How can a small protein grip a surface rich in positive charge? The target is a putative thioesterase domain-containing protein from Ignatzschineria, and the site is a helix and neighbouring strands crowded with arginines. Their charged tips can pair with acids, while their long stems can lie against nonpolar groups. All structures and binding effects here are computed, not measured.

Target sequence: MEKEQVTSLVELESNDYRDSSGSANLQEKGESGDEDICHYLSTWLAKEIPISQSLALTPLSWEQRKLIFKVPLQPNRNHMGTGFGGSLYTASLLVAWSWLHLKLRELGVTEGIHIVIQDAHIHYPAPMKADALAICEASSVAAWNRFAKMFSRYGRGRISLESHLESEGITTTQFKGDFVVYRA

Starting 63-residue binder: QENFWIDIEQLTREEREEFERAWDALNDQDPEDEDDEEFLEAAMKAFDAVIEAARKAIEERQQ

Each design alters the reference, the best binder so far. Substitutions are always in the binder, and residues numbered above 63 belong to the target.

## Design 1

Problem: Is the F4→L/P31→D variant worse at binding than the starting design?

Solution: No, it is predicted to be better, and becomes the reference. In the N-terminal loop, F4 lay against R153 and Y154; L4 keeps Y154 and forms a backbone hydrogen bond with R153. In helix 2, D31 gives up proline's contacts with A143 and R146. The pose shifts, moving binder W5 from R156 to S152, G155 and R183. This reseating may explain the gain.

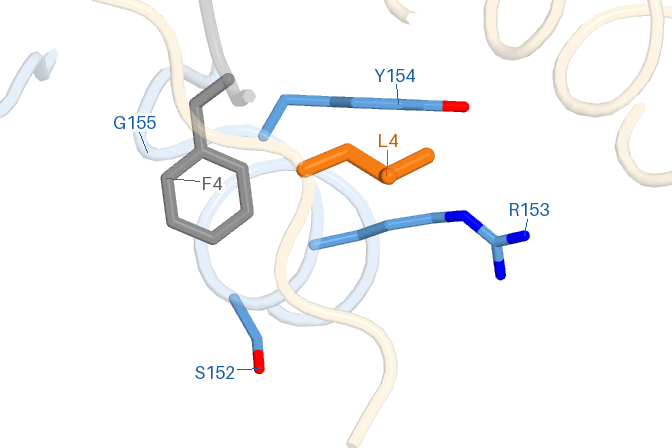
F4→L beside target S152–G155, with the old side chain gray, the new one orange and target residues blue. Each close-up shows one of several predicted models, with close polar atoms joined by dashes; the text goes by what most predictions agree on, which may be fewer bonds.

## Design 2

Problem: After F19→Q/D35→V, does the binder bind more or less avidly?

Solution: Far less avidly, the prediction suggests. F19 in helix 1 rested on R156, while D35 only grazed A142. The variant has no reliable pose, so blaming the lost ring is tentative.

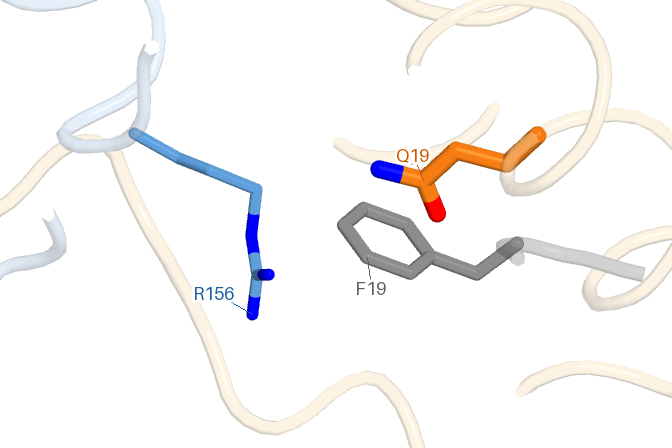
F19→Q near target R156, with the variant overlaid on the earlier pose.

## Design 3

Problem: What is the net effect of N3→P/W23→F/N27→S/L40→F?

Solution: A predicted gain, making this the reference. In helix 1, F23 keeps tryptophan's contacts with M150, R156 and G157 and adds R158 and V180, while S27 gains a backbone hydrogen bond to R158. In helix 3, F40 extends leucine's contact with R146 to K149 and M150. P3 stays peripheral. Broader nonpolar contact plausibly helps, though no substitution is isolated.

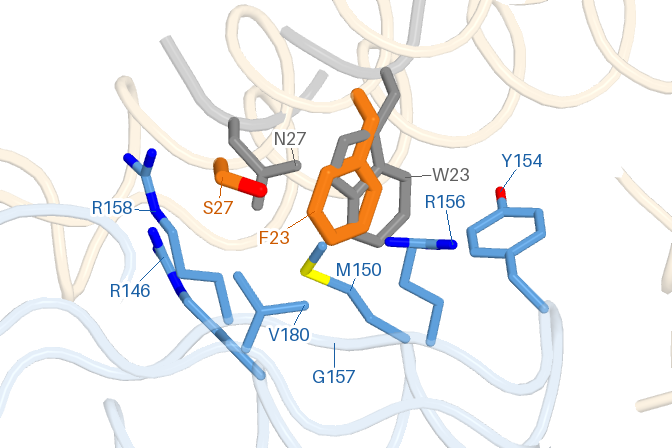
W23→F/N27→S with target R146, M150 and R156–R158.

## Design 4

Problem: Could L4→M/E20→M/F23→E/E34→S give a tighter hold?

Solution: No, the modelled hold is far looser. E23 forms a salt bridge with R156 but abandons M150, G157 and V180, suggesting that a charge pair cannot replace the ring. S34 also loses hydrogen bonds to S140 and R146. The methionines leave their positions' contacts unchanged.

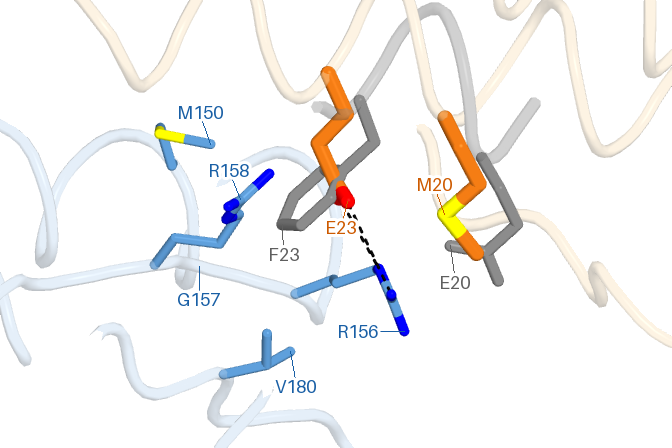
F23→E/E20→M near target M150 and R156–R158.

## Design 5

Problem: Following E2→P/Q29→M/A43→G, how does binding compare?

Solution: It is predicted to improve, and this becomes the reference. P2 retains the backbone hydrogen bond to R153, and loop position 29 goes from brushing R146 to a backbone hydrogen bond with it. Position 43 has no stable contact either way. These small differences do not clearly explain the gain.

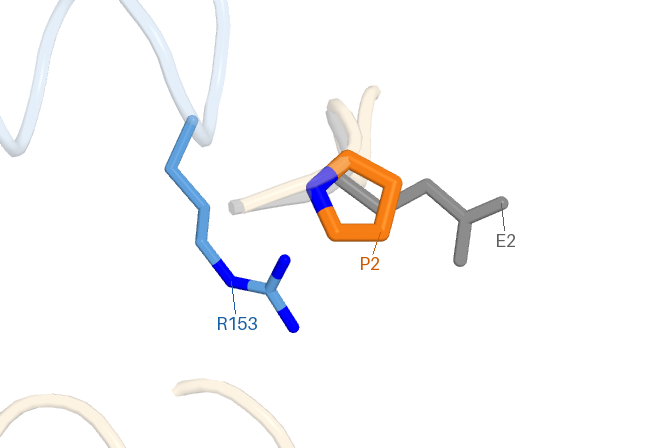
E2→P beside target R153.

## Design 6

Problem: Is the W5→E/D30→T/E37→P variant worse at binding?

Solution: No, the predictions are comparable, and the reference stays. E5 keeps only Y154 and G155 from tryptophan's contacts, and P37 forfeits salt bridges with R146 and K149. New hydrogen bonds from T30 to R146 and R158, and a salt bridge from binder D31 to R158, may compensate.

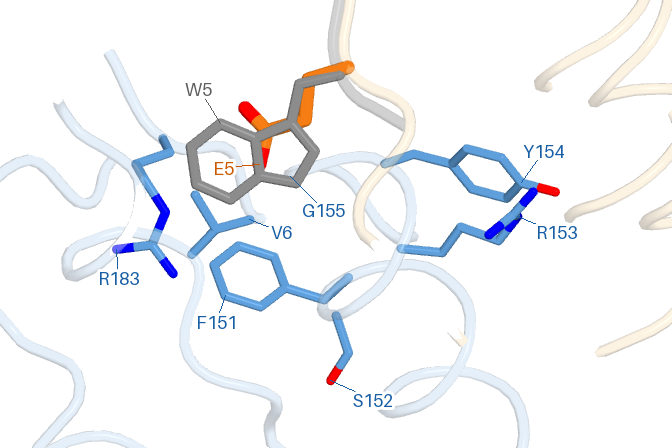
W5→E near target S152–G155 and R183.

## Design 7

Problem: After P2→A/E20→Y/F40→W, is binding more or less avid?

Solution: Less avid, by prediction. A2 keeps the bond to R153, Y20 merely skims R156, and W40 meets R146 and M150 as phenylalanine did. The contacts do not explain the loss.

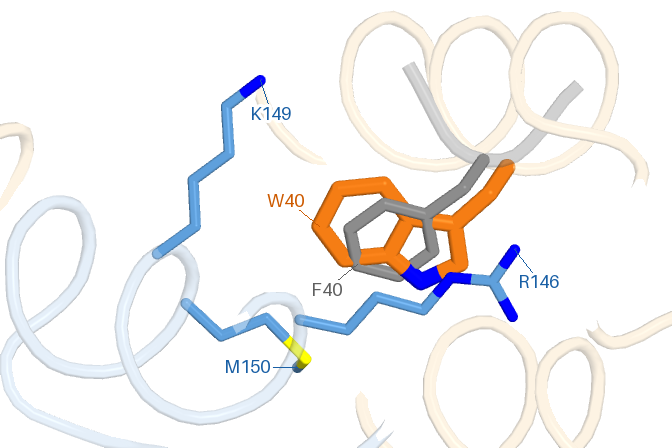
F40→W beside target R146, K149 and M150.

## Design 8

Problem: What is the net effect of W5→E alone?

Solution: Essentially none is predicted, so W5 stays. Glutamate loses contact with target V6 and hydrogen bonds to the S152 and R153 backbone, but forms a salt bridge with R183. The exchange appears even.

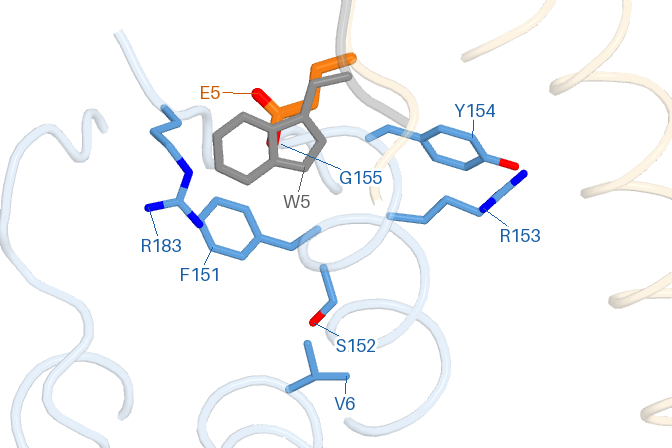
W5→E with target V6, S152–G155 and R183.

## Design 9

Problem: Could L4→E/L26→M/D28→G/F40→Q tighten the hold?

Solution: No, a far looser hold is predicted, with no dependable pose. L4 lay against R153 and Y154, L26 and F40 covered M150, and D28 paired with R158. Disturbing so many supports together leaves the cause unresolved.

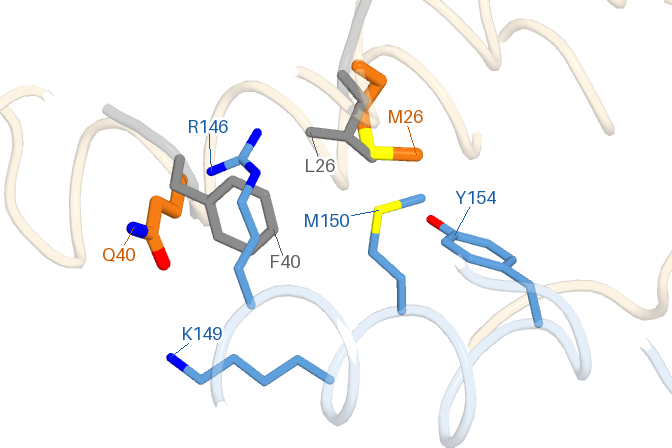
L26→M/F40→Q near target R146, K149, M150 and Y154.

## Design 10

Problem: Following F23→N/D31→Q/D33→F, how does the binder compare with the reference?

Solution: Its computed binding is far worse. Small, polar N23 hydrogen-bonds to the R156 backbone but leaves M150, G157, R158 and V180. New bonds from Q31 to S140 and from the F33 backbone to R146 apparently cannot offset the missing ring.

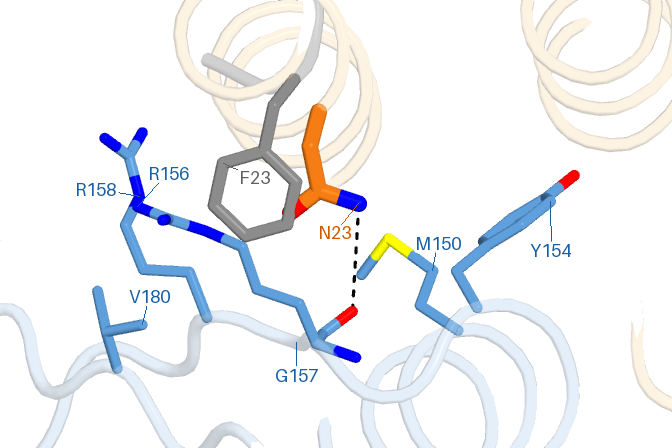
F23→N near target M150, R156–R158 and V180.

## Design 11

Problem: Is the E34→V variant worse at binding?

Solution: No, it is predicted to be better, and becomes the reference. E34 in helix 2 had no lasting contact, whereas valine nestles against A142 and R146. Binder D31 also engages S140 and A142, though F40 leaves M150. A compact nonpolar group seems to suit the alanine methyl and arginine stem.

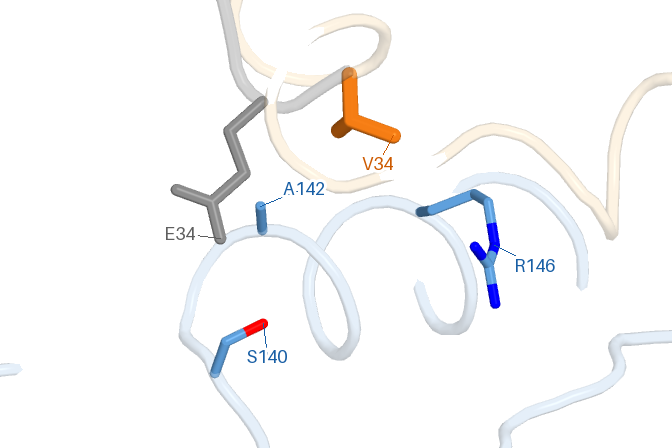
E34→V beside target S140, A142 and R146.

## Design 12

Problem: After W5→F/F19→L, does the binder bind more or less avidly?

Solution: Far less avidly in the model. F5 loses tryptophan's contacts with R153–G155 and R183, L19 loses R156, and the binder's first two residues release R153. Either substitution could be responsible, though both designs replacing F19 fare badly.

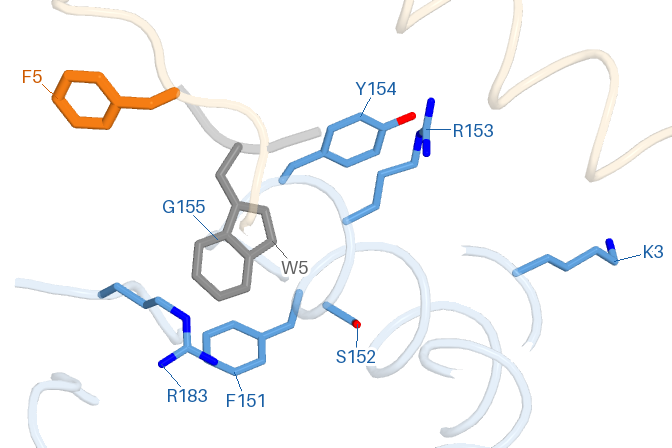
W5→F near target S152–G155 and R183.

## Design 13

Problem: What is the net effect of D24→N/M44→E?

Solution: A large predicted loss. N24 trades a salt bridge with R158 for a hydrogen bond to Q118. M44 in helix 3 spanned K149, R153 and Y154, while E44 only pairs with K149. Both the lost charge pair and the lost nonpolar cover may matter.

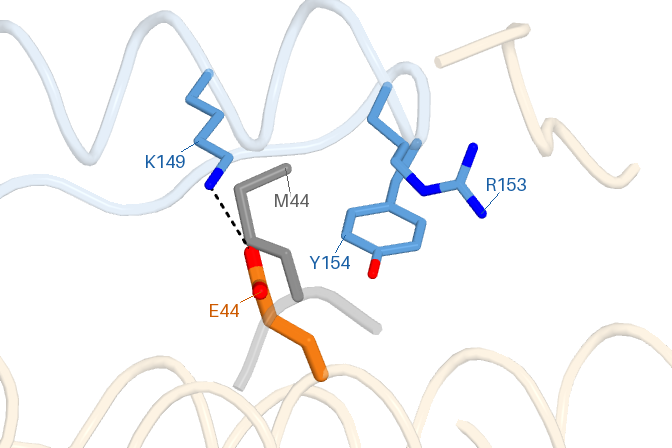
M44→E beside target K149, R153 and Y154.

## Design 14

Problem: Could W5→E tighten the hold now that binder V34 is present?

Solution: No, the predicted hold stays similar, and W5 is kept. Glutamate again retains Y154 and G155, with a salt bridge to R183 perhaps balancing the lost bond to R153.

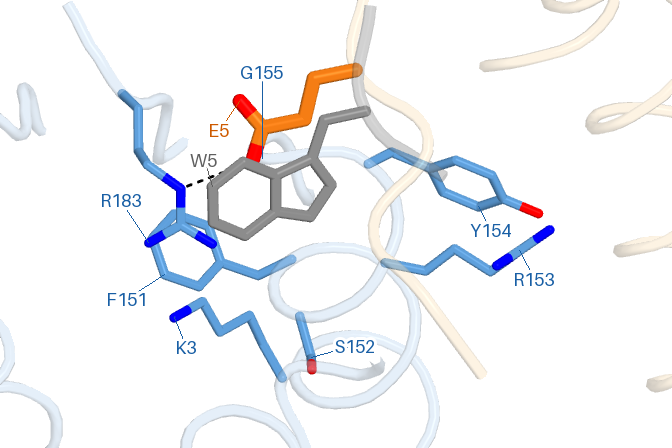
W5→E beside target R153–G155 and R183.

## Design 15

Problem: Following Q1→E/I8→A/F23→L/D35→E, how does binding compare?

Solution: It is predicted to be far worse. L23 only brushes M150 and loses R156–R158, suggesting that nonpolar character without the ring's breadth is insufficient. E1 and A8 also lose touch with R153 and R156 respectively, while E35 settles against A142.

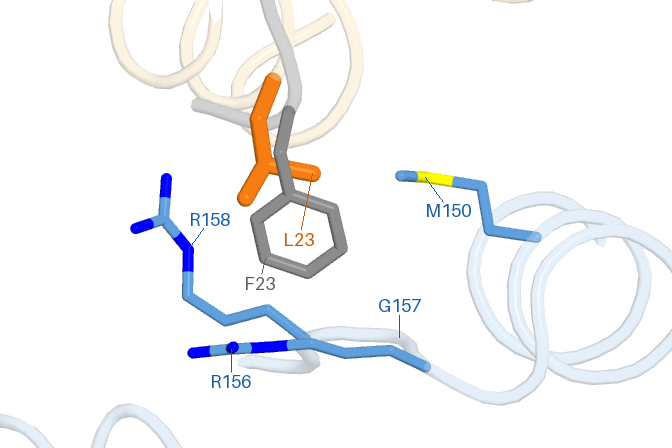
F23→L near target M150 and R156–R158.

## Design 16

Problem: Is the W5→E/D31→P/F40→L variant worse at binding?

Solution: Yes, far worse by prediction. E5 touches only Y154, P31 loses the hydrogen bond to S140, and L40 keeps R146 but loses K149. Since W5→E alone is tolerated, the other substitutions, or the combination, probably cause the drop.

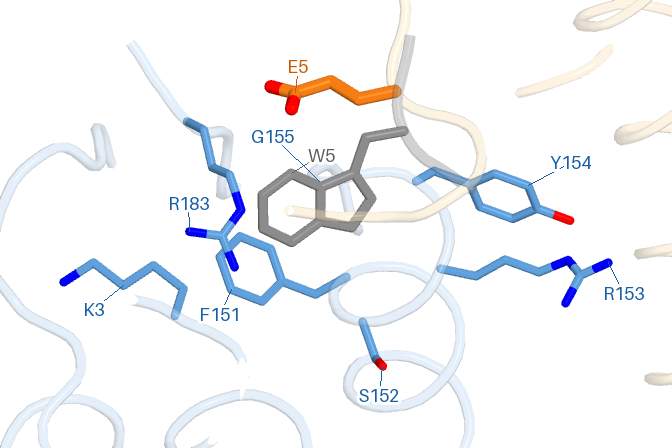
W5→E near target Y154, G155 and R183.

## Design 17

Problem: After W5→R/F40→L, is binding more or less avid?

Solution: Less avid, according to the model. R5 keeps Y154 and G155 but brings positive charge close to R183, and L40 again loses K149. Repulsion and reduced contact may both contribute.

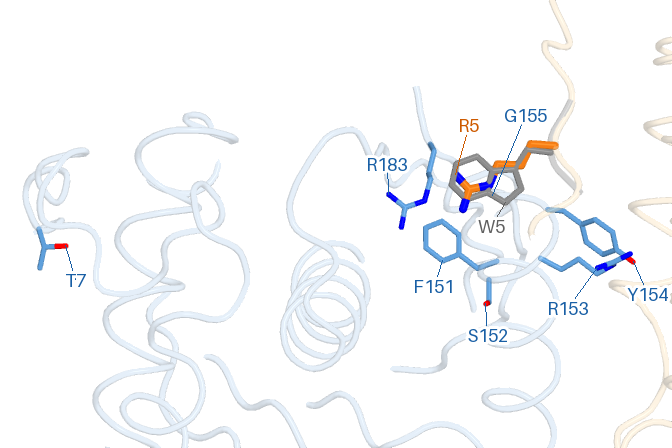
W5→R beside target Y154, G155 and R183.

## The resulting binder

Design 11 is the best overall, with a confidently modelled interface and far better predicted binding than the start. It carries E2→P/N3→P/F4→L/W23→F/N27→S/Q29→M/P31→D/E34→V/L40→F/A43→G.

Final sequence: QPPLWIDIEQLTREEREEFERAFDALSDMDDEDVDDEEFFEAGMKAFDAVIEAARKAIEERQQ

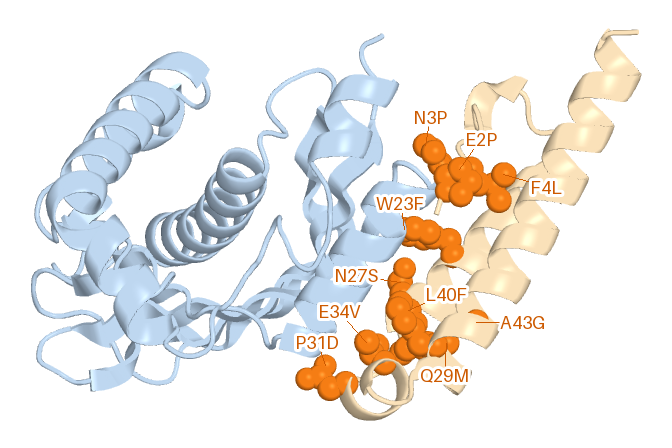
The final complex, with the target pale blue, the binder pale orange and side chains that differ from the start as orange spheres.

## What this target wants

The predictions favor nonpolar cover over the target's arginine stems, M150 and Y154. On the binder, that means phenylalanine at 19, 23 and 40, methionine at 44 and valine at 34. Only valine's benefit is shown in isolation.

They also favor keeping binder D24 and D28 near R158, D31 near S140, and the N-terminal backbone bonded to R153. Binder L4, F47, D48 and I51 surround Y154, though their individual roles are untested. Position 5 accepts tryptophan or glutamate.

The predictions argue against smaller or polar side chains at 23, replacing the rings at 19 and 40, and placing positive charge beside R183. Even on this basic surface, an added salt bridge is no assurance of better predicted binding when it costs nonpolar contact.